# A nanobody against sirohydrochlorin cobaltochelatase

An arginine near the end of a helix, offering both a positive charge and a long hydrocarbon stem, marked this site on sirohydrochlorin cobaltochelatase from Planctomycetaceae. The binder was a 120-residue nanobody. All structures and binding outcomes here came from prediction, and none was measured.

Target sequence: MSVAVLLIAHGSRRNAANHDLVLLADEIRRIGRYAIIEVSYLELTEPTIDQGGRSCVAAGATEVLMMPYFLSAGVHVVEDLQKHRRQLTEEFPNTQFQLCPPLGLHPLMAEIVLARLEEGQQAAVE

Starting nanobody: QVQLQESGGGLVQAGGSLRLSCAASGSISRFNVMGWYRQAPGKQRELLASIIGSLPPFYADSVKDRFTISRDNAKNTVYLQINSLKPEDTAVYYCNSKEISIYEPGPDYWGQGTQVTVSS

Predicted structure:
Amino acid sequence: MSVAVLLIAHGSRRNAANHDLVLLADEIRRIGRYAIIEVSYLELTEPTIDQGGRSCVAAGATEVLMMPYFLSAGVHVVEDLQKHRRQLTEEFPNTQFQLCPPLGLHPLMAEIVLARLEEGQQAAVE
Amino acid sequence: QVQLQESGGGLVQAGGSLRLSCAASGSISRFNVMGWYRQAPGKQRELLASIIGSLPPFYADSVKDRFTISRDNAKNTVYLQINSLKPEDTAVYYCNSKEISIYEPGPDYWGQGTQVTVSS
Repeated sequence: MSVAVLLIAHGSRRNAANHDLVLLADEIRRIGRYAIIEVSYLELTEPTIDQGGRSCVAAGATEVLMMPYFLSAGVHVVEDLQKHRRQLTEEFPNTQFQLCPPLGLHPLMAEIVLARLEEGQQAAVE
Repeated sequence: QVQLQESGGGLVQAGGSLRLSCAASGSISRFNVMGWYRQAPGKQRELLASIIGSLPPFYADSVKDRFTISRDNAKNTVYLQINSLKPEDTAVYYCNSKEISIYEPGPDYWGQGTQVTVSS
């Protein structure tokens, strides 16, 4: 059994913004808990969610965890993500596709905010 | 700046248990992934278990019912309890610390390893 991670960002016309997801994927891969890590974008750039899902299967995944990298997802975004999950499940009936919750208001988010505030204060001291 | 020292390896009969220790010197934070790896002769080093922050520990499928990782923050030490040992568990066991750093390659720290030998 091989579990893949499919990271999903919104997508941006700015290549620098899209590259942040690639850097995160590289670090998650380095941690080594998952052998298959793929990136994808909901809109505006490739790989698309469907392309990313197919890459996971081609790499040998029998389960794909679809991880939305956004703070929250409105009703239409959730419906789009579930549509992609269902389409991939139909295309690959021997692979399970699971949609993870987005980052949201996770308890660790408070620690992230406090760290960013500290960085902001340090940048003001020159 | 982190130095890691493993101990607790040795020779044990199949079915036996060992407790491996990894004492860390230097600063370890919640941004460090602490892990145990092993490497048998002629094979690649494989991740067995890891701890990051307050998240549940991770275990590789091959060991998840037999191995337990734990942490003692007061002693700055990570442990691996290895139970129901089999001859195929024979390897050098390494402690690892990975510092999380998204925009720059994060440093890895490794111990020198401790040998575990399981006889039938």

Numbering runs sequentially along each chain, without an antibody scheme. The arginine was target R30, in a helical stretch with L23, L24, E27 and I31, followed by loop residues G32 and R33. The nanobody's CDR3 lay along this helix, while CDR2 and framework residue L47 met the loop. In CDR1, the nanobody's own R30 formed a salt bridge with target E111.

Each round edited the current lead, initially the starting nanobody, and was compared with it.

## CDR3 and the target helix

Round 1 introduced G106N/D108S in CDR3, and predicted affinity fell sharply. The backbone of G106 had hydrogen-bonded to target R30, and D108 had formed a salt bridge with it. The variant could not be placed reliably on the target. Removing the arginine's charge partner was a plausible cause, although N106 may have contributed.

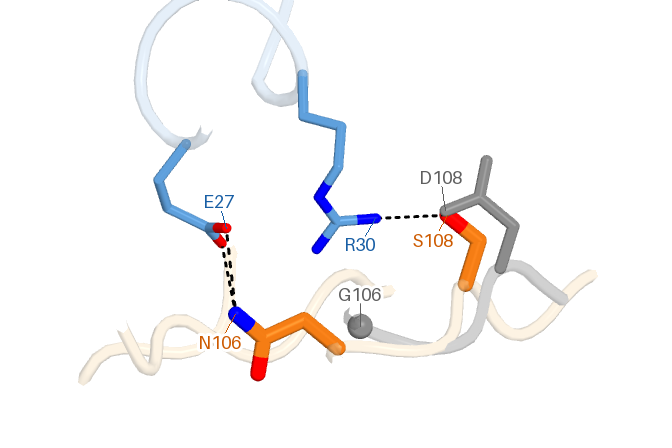
G106N/D108S beside target E27 and R30, with old side chains in gray, new ones in orange and target residues in blue. In every panel, a dashed line is a polar contact in that particular model; only those that persist from model to model count as bonds in the text.

In round 2, F58Y/I102L was predicted to be tolerated, with no real change, and was not kept. In CDR2, tyrosine rested against target R33 as phenylalanine had. In CDR3, L102 retained target L24 and E27 but lost L23, and the backbone hydrogen bond from binder S101 to E27 disappeared. Both swaps preserved side-chain character, which may explain the even result.

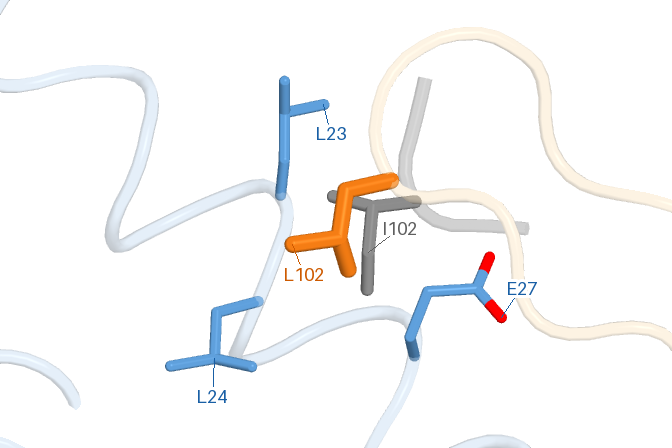
I102L with target L23, L24 and E27.

K98F/Y103P, both in CDR3, outperformed the starting design in silico in round 3 and became the current lead. K98 had lain against target R30, bringing like charges together. F98 kept that contact without the charge and also reached target I31. P103 only grazed target L23, where tyrosine had packed, and the backbone hydrogen bonds from binder E99 and S101 were lost. Relieved repulsion and added nonpolar contact probably outweighed these costs, though neither edit was tested alone.

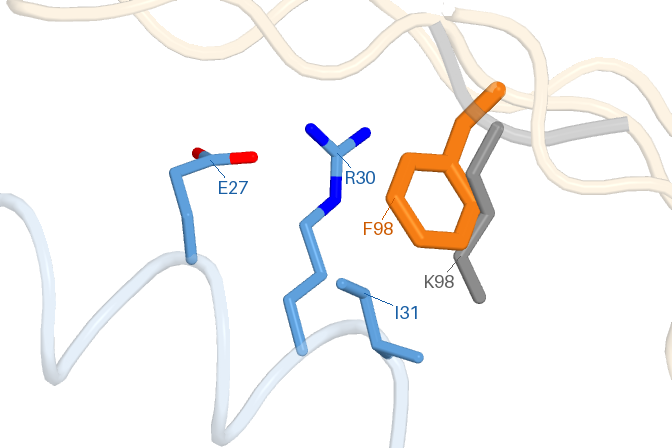
K98F with target E27, R30 and I31.

Round 4 tried V33T/S101L and gave a predicted loss. Position 33 in CDR1 made only light contact with target I31 before and after, as did position 101 in CDR3 with target E27. A hydroxyl beside isoleucine and a leucine beside glutamate both seemed poor matches, but the contacts did not explain the loss.

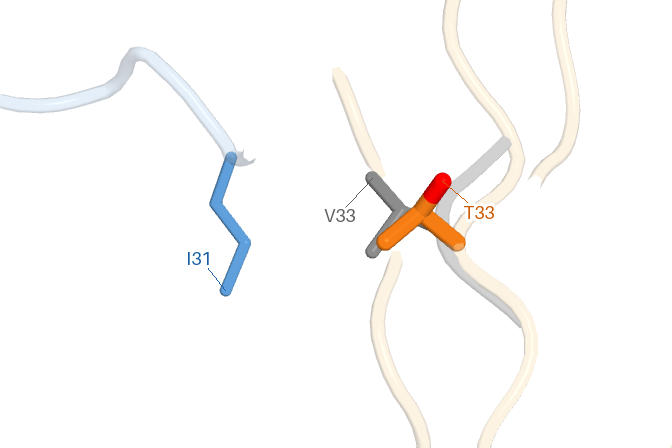
V33T with target I31.

F98E/I100F, in round 5, was predicted to be severely damaging. F98 had covered target R30 and I31, and its CDR3 neighbor I100 had covered E27 and I31. No dependable complex emerged. Glutamate might seem a natural partner for arginine, but here it would also have approached nonpolar I31 and acidic E27. The bulkier F100 may have added crowding.

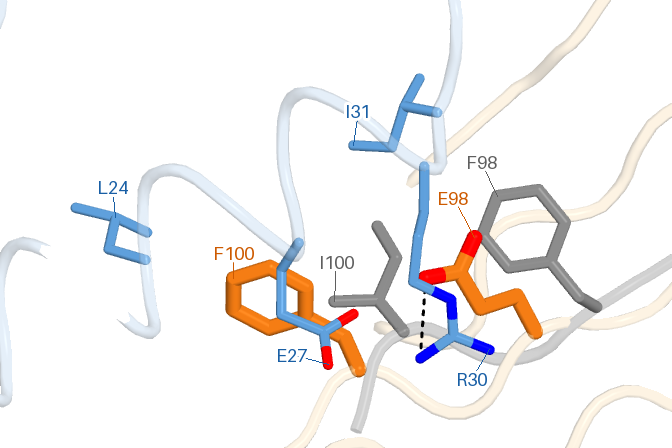
F98E/I100F with target L24, E27, R30 and I31.

Round 6 brought G106I/P107V, and a large predicted loss followed. G106 had offered its backbone to target R30, which P107 only brushed, and the variant's position on the target was uncertain. Replacing flexible glycine and rigid proline with branched residues could have reshaped this part of CDR3.

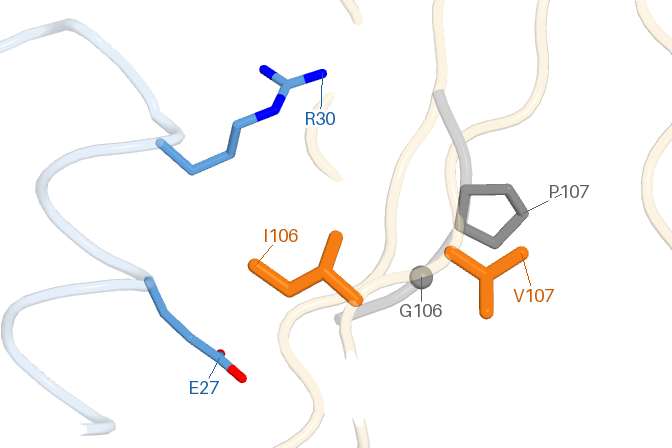
G106I/P107V with target E27 and R30.

## Around target I31 and R33

With F58Q/F98Q in round 7, predicted affinity dropped steeply. The binder gave up one ring against target R33 and another against target R30 and I31, and no convincing arrangement remained. Aromatic faces can stack on arginine, and flexible, polar glutamine probably made a poor substitute at one or both positions.

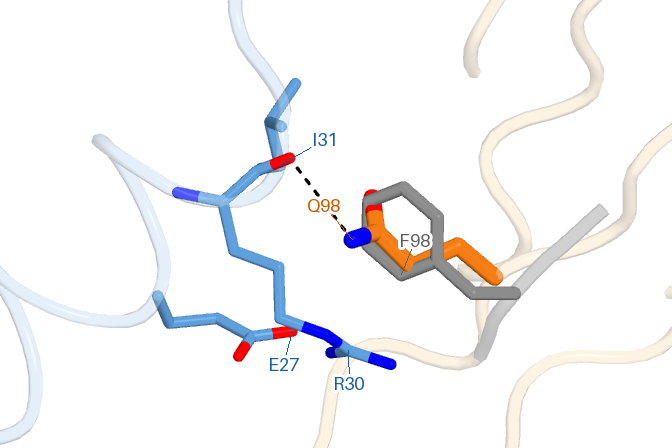
F98Q with target E27, R30 and I31.

In round 8, F98Y/P103Y underperformed the current lead in silico by a wide margin. Y98 still lay against target R30 and I31 and added a hydrogen bond to the I31 backbone, while Y103 restored packing with target L23. These contacts did not account for the result: a richer set of interactions was no guarantee of better predicted binding.

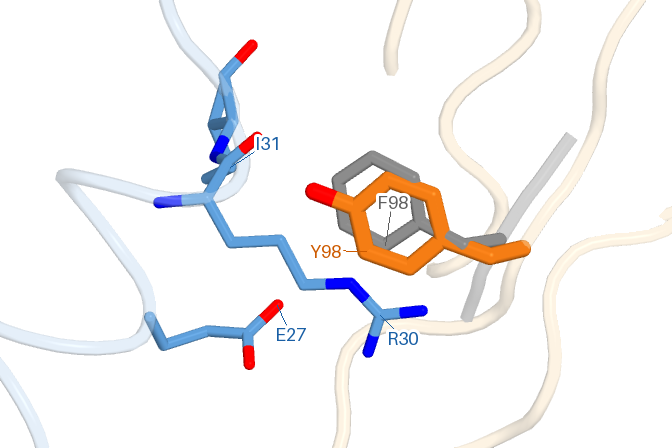
F98Y with target E27, R30 and I31.

Round 9 tested V33P/P56S, which left predicted affinity about level, so the current lead stayed. P33 skimmed target I31 as valine had. In CDR2, S56 made a backbone hydrogen bond to target R33, which proline had hardly reached, and binder E99 regained its backbone bond to target R30. The added bonds brought no evident net benefit.

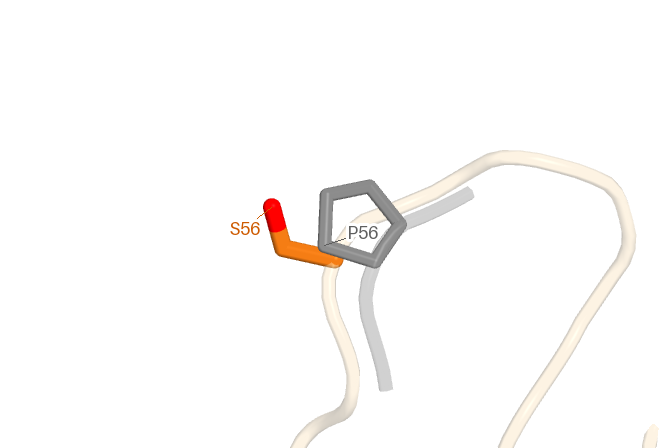
P56S, with no target residue near enough to be drawn.

I52P/F58V, both in CDR2, was predicted to be highly damaging in round 10. I52 had sat at the edge of target I31 and R33, with F58 against R33, and the variant had no trustworthy placement. Proline may have distorted the backbone, and valine may have been too short to replace the ring.

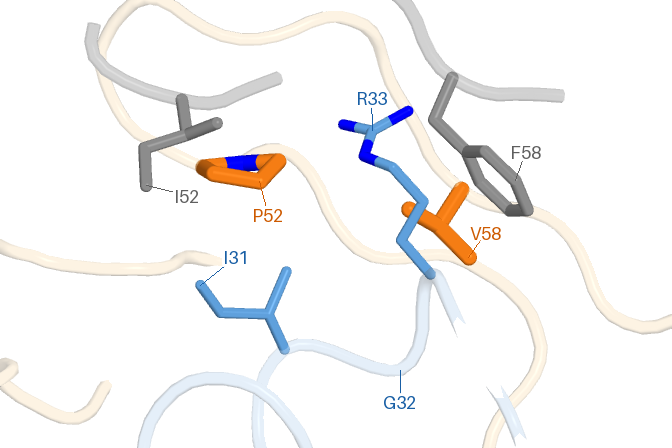
I52P/F58V with target I31, G32 and R33.

Predicted affinity fell with P56G/P107F in round 11. G56 gained a backbone hydrogen bond to target R33, as serine had, while F107 stayed as marginal to target R30 as proline. The contacts gave no clear cause, but removing both prolines might have loosened the loops.

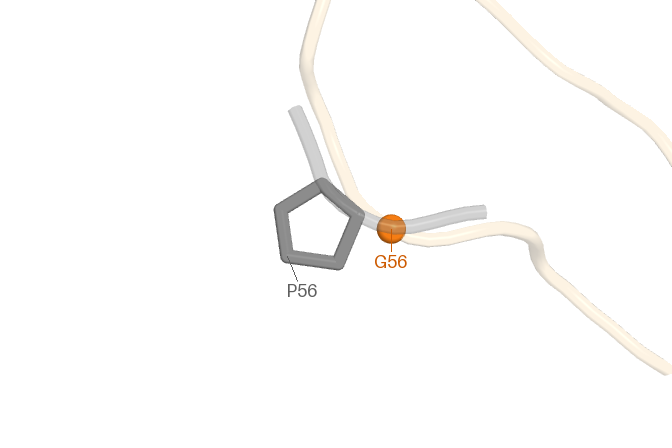
P56G, with no target residue close enough to appear.

Round 12 paired F58L/P103S and produced a large predicted loss. F58 had rested on target R33, P103 had only just reached target L23, and the modelled complex became unreliable. Leucine preserved hydrophobicity but lacked a flat face, suggesting that shape mattered at 58, although serine could also have unsettled CDR3.

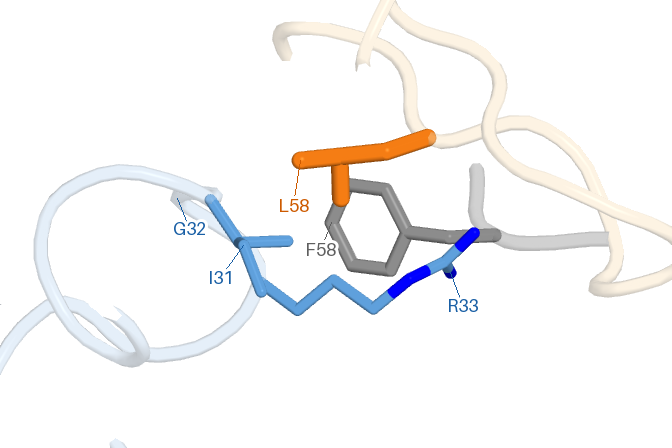
F58L with target I31, G32 and R33.

F98Y/S101E fell far short of the current lead in silico in round 13. F98 had covered target R30 and I31, and S101 had lightly touched target E27, but the variant could not be positioned with confidence. E101 may have repelled E27. Tyrosine at 98 had now featured in two large predicted losses, so its hydroxyl was also suspect.

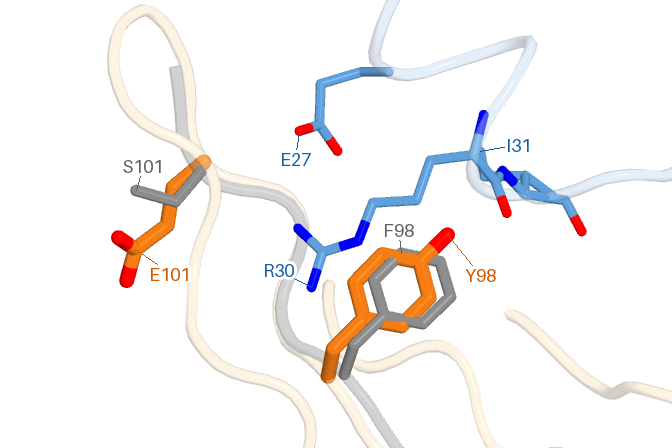
F98Y/S101E with target E27, R30 and I31.

## CDR2 and CDR3 on either side of the site

In round 14, I52L/G106S was predicted to be advantageous, and both edits entered the current lead. L52 settled against target I31, which isoleucine had only grazed, and binder L55 gained contact with target R33. S106 preserved the backbone hydrogen bond to target R30. Leucine's different branching may have seated CDR2 better, while serine was perhaps small enough to fit where asparagine and isoleucine had accompanied predicted losses.

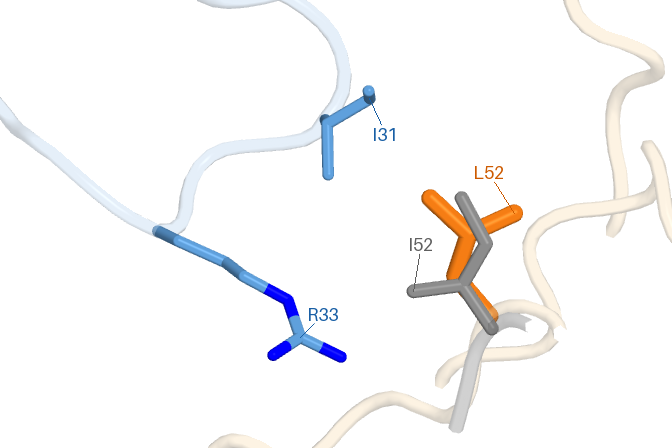
I52L with target I31 and R33.

Predicted affinity rose with S50N/I102L in round 15, making this variant the current lead. In CDR2, S50 had by then only slight contact with target I31 and R33. The longer N50 hydrogen-bonded to both the I31 backbone and R33, though binder L52 and L55 lost their packing. L102 covered target L23, L24 and E27 as isoleucine had. The amide was the likelier source of the gain, but it was not isolated.

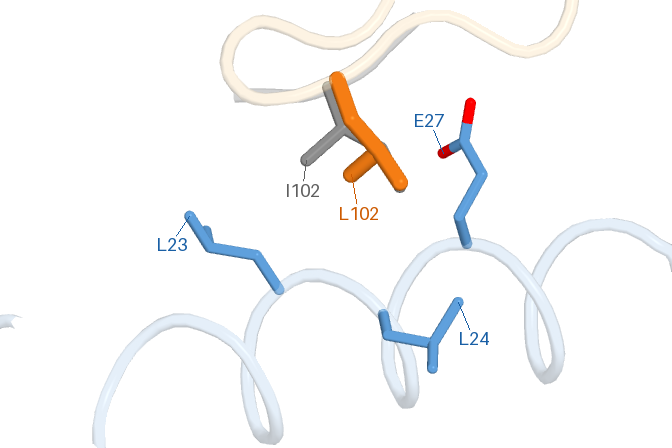
I102L with target L23, L24 and E27.

Round 16 made F98L/P107Y, which underperformed in silico. L98 still met target R30 and I31, but Y107 had no steady contact where proline had brushed R30. Binder S106 gained a hydrogen bond to target E27, while S101 lost the backbone bond it had regained there and L102 lost target L24. CDR3 had apparently shifted, and either edit could have been responsible.

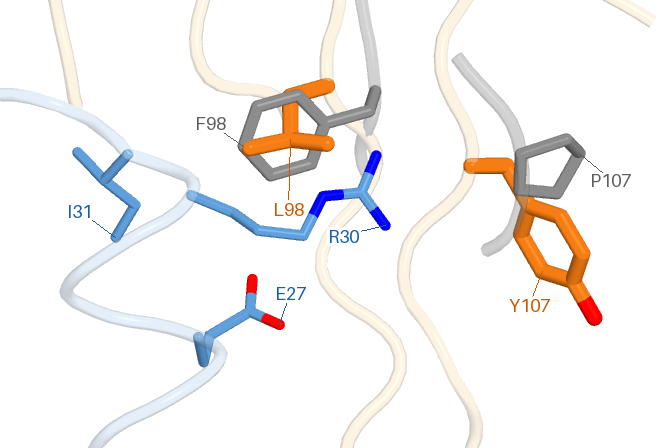
F98L/P107Y with target E27, R30 and I31.

A large predicted loss came from L52Q/F58Q in round 17. Q52 gave up leucine's light contact with target I31 and R33. Q58 stayed against R33 and hydrogen-bonded to the backbone of target G32, but binder N50 lost its bond to R33 and V33 no longer packed against I31. The new polar bond seemingly could not compensate for the disruption around it.

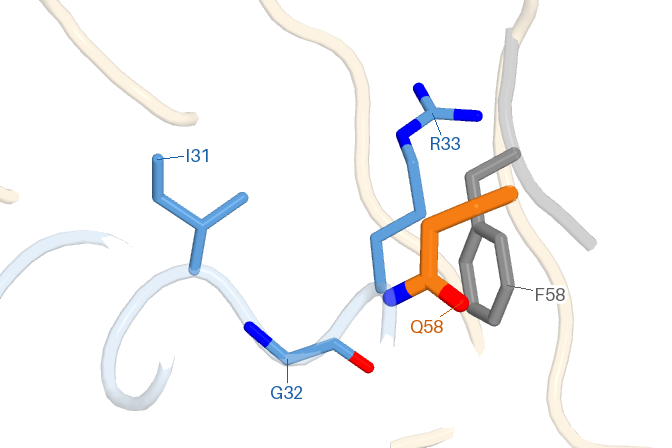
F58Q with target I31, G32 and R33.

In round 18, F58W/I100L was predicted to be tolerated but brought no gain, and was not adopted. W58 lay against target R33 as phenylalanine had. L100 retained target I31 and also reached E27, which I100 no longer packed against in this lead. An aromatic ring and an aliphatic side chain were both preserved, consistent with the unchanged prediction.

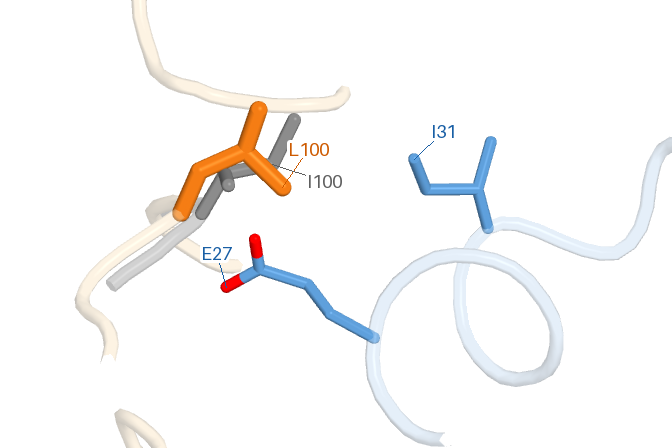
I100L with target E27 and I31.

## What the target wants from a binder

The best design was the round 15 lead, carrying S50N/I52L/K98F/I102L/Y103P/G106S. Its predicted binding was far better than that of the starting nanobody, and its interface was modelled with confidence.

Final nanobody: QVQLQESGGGLVQAGGSLRLSCAASGSISRFNVMGWYRQAPGKQRELLANILGSLPPFYADSVKDRFTISRDNAKNTVYLQINSLKPEDTAVYYCNSFEISLPEPSPDYWGQGTQVTVSS

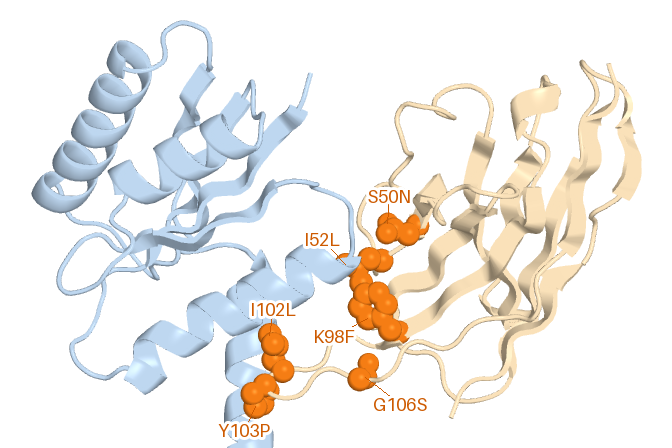
The whole final complex, with the target in pale blue, the binder in pale orange and side chains that differ from the start as orange spheres.

Because edits came in pairs, preferences at single positions remained inferences. Around target R30, the predictions favored phenylalanine at binder 98, which also covered I31, a small glycine or serine at 106, and retention of the D108 salt bridge. Along the helix, they accepted isoleucine or leucine at binder 100 and 102, against target I31 and the L23/L24 patch respectively.

At target R33, they favored an aromatic residue at binder 58 and asparagine at 50, with leucine nearby at 52. Binder R30, paired with target E111, and L47, against target G32, persisted but were never varied.

The predictions argued against charged or polar replacements for F98, including tyrosine, and against nonaromatic residues at 58, larger side chains at 106 and replacing P107. Extra hydrogen bonds were not enough on their own: the favored designs combined them with nonpolar cover over target I31 and a ring against each of target R30 and R33.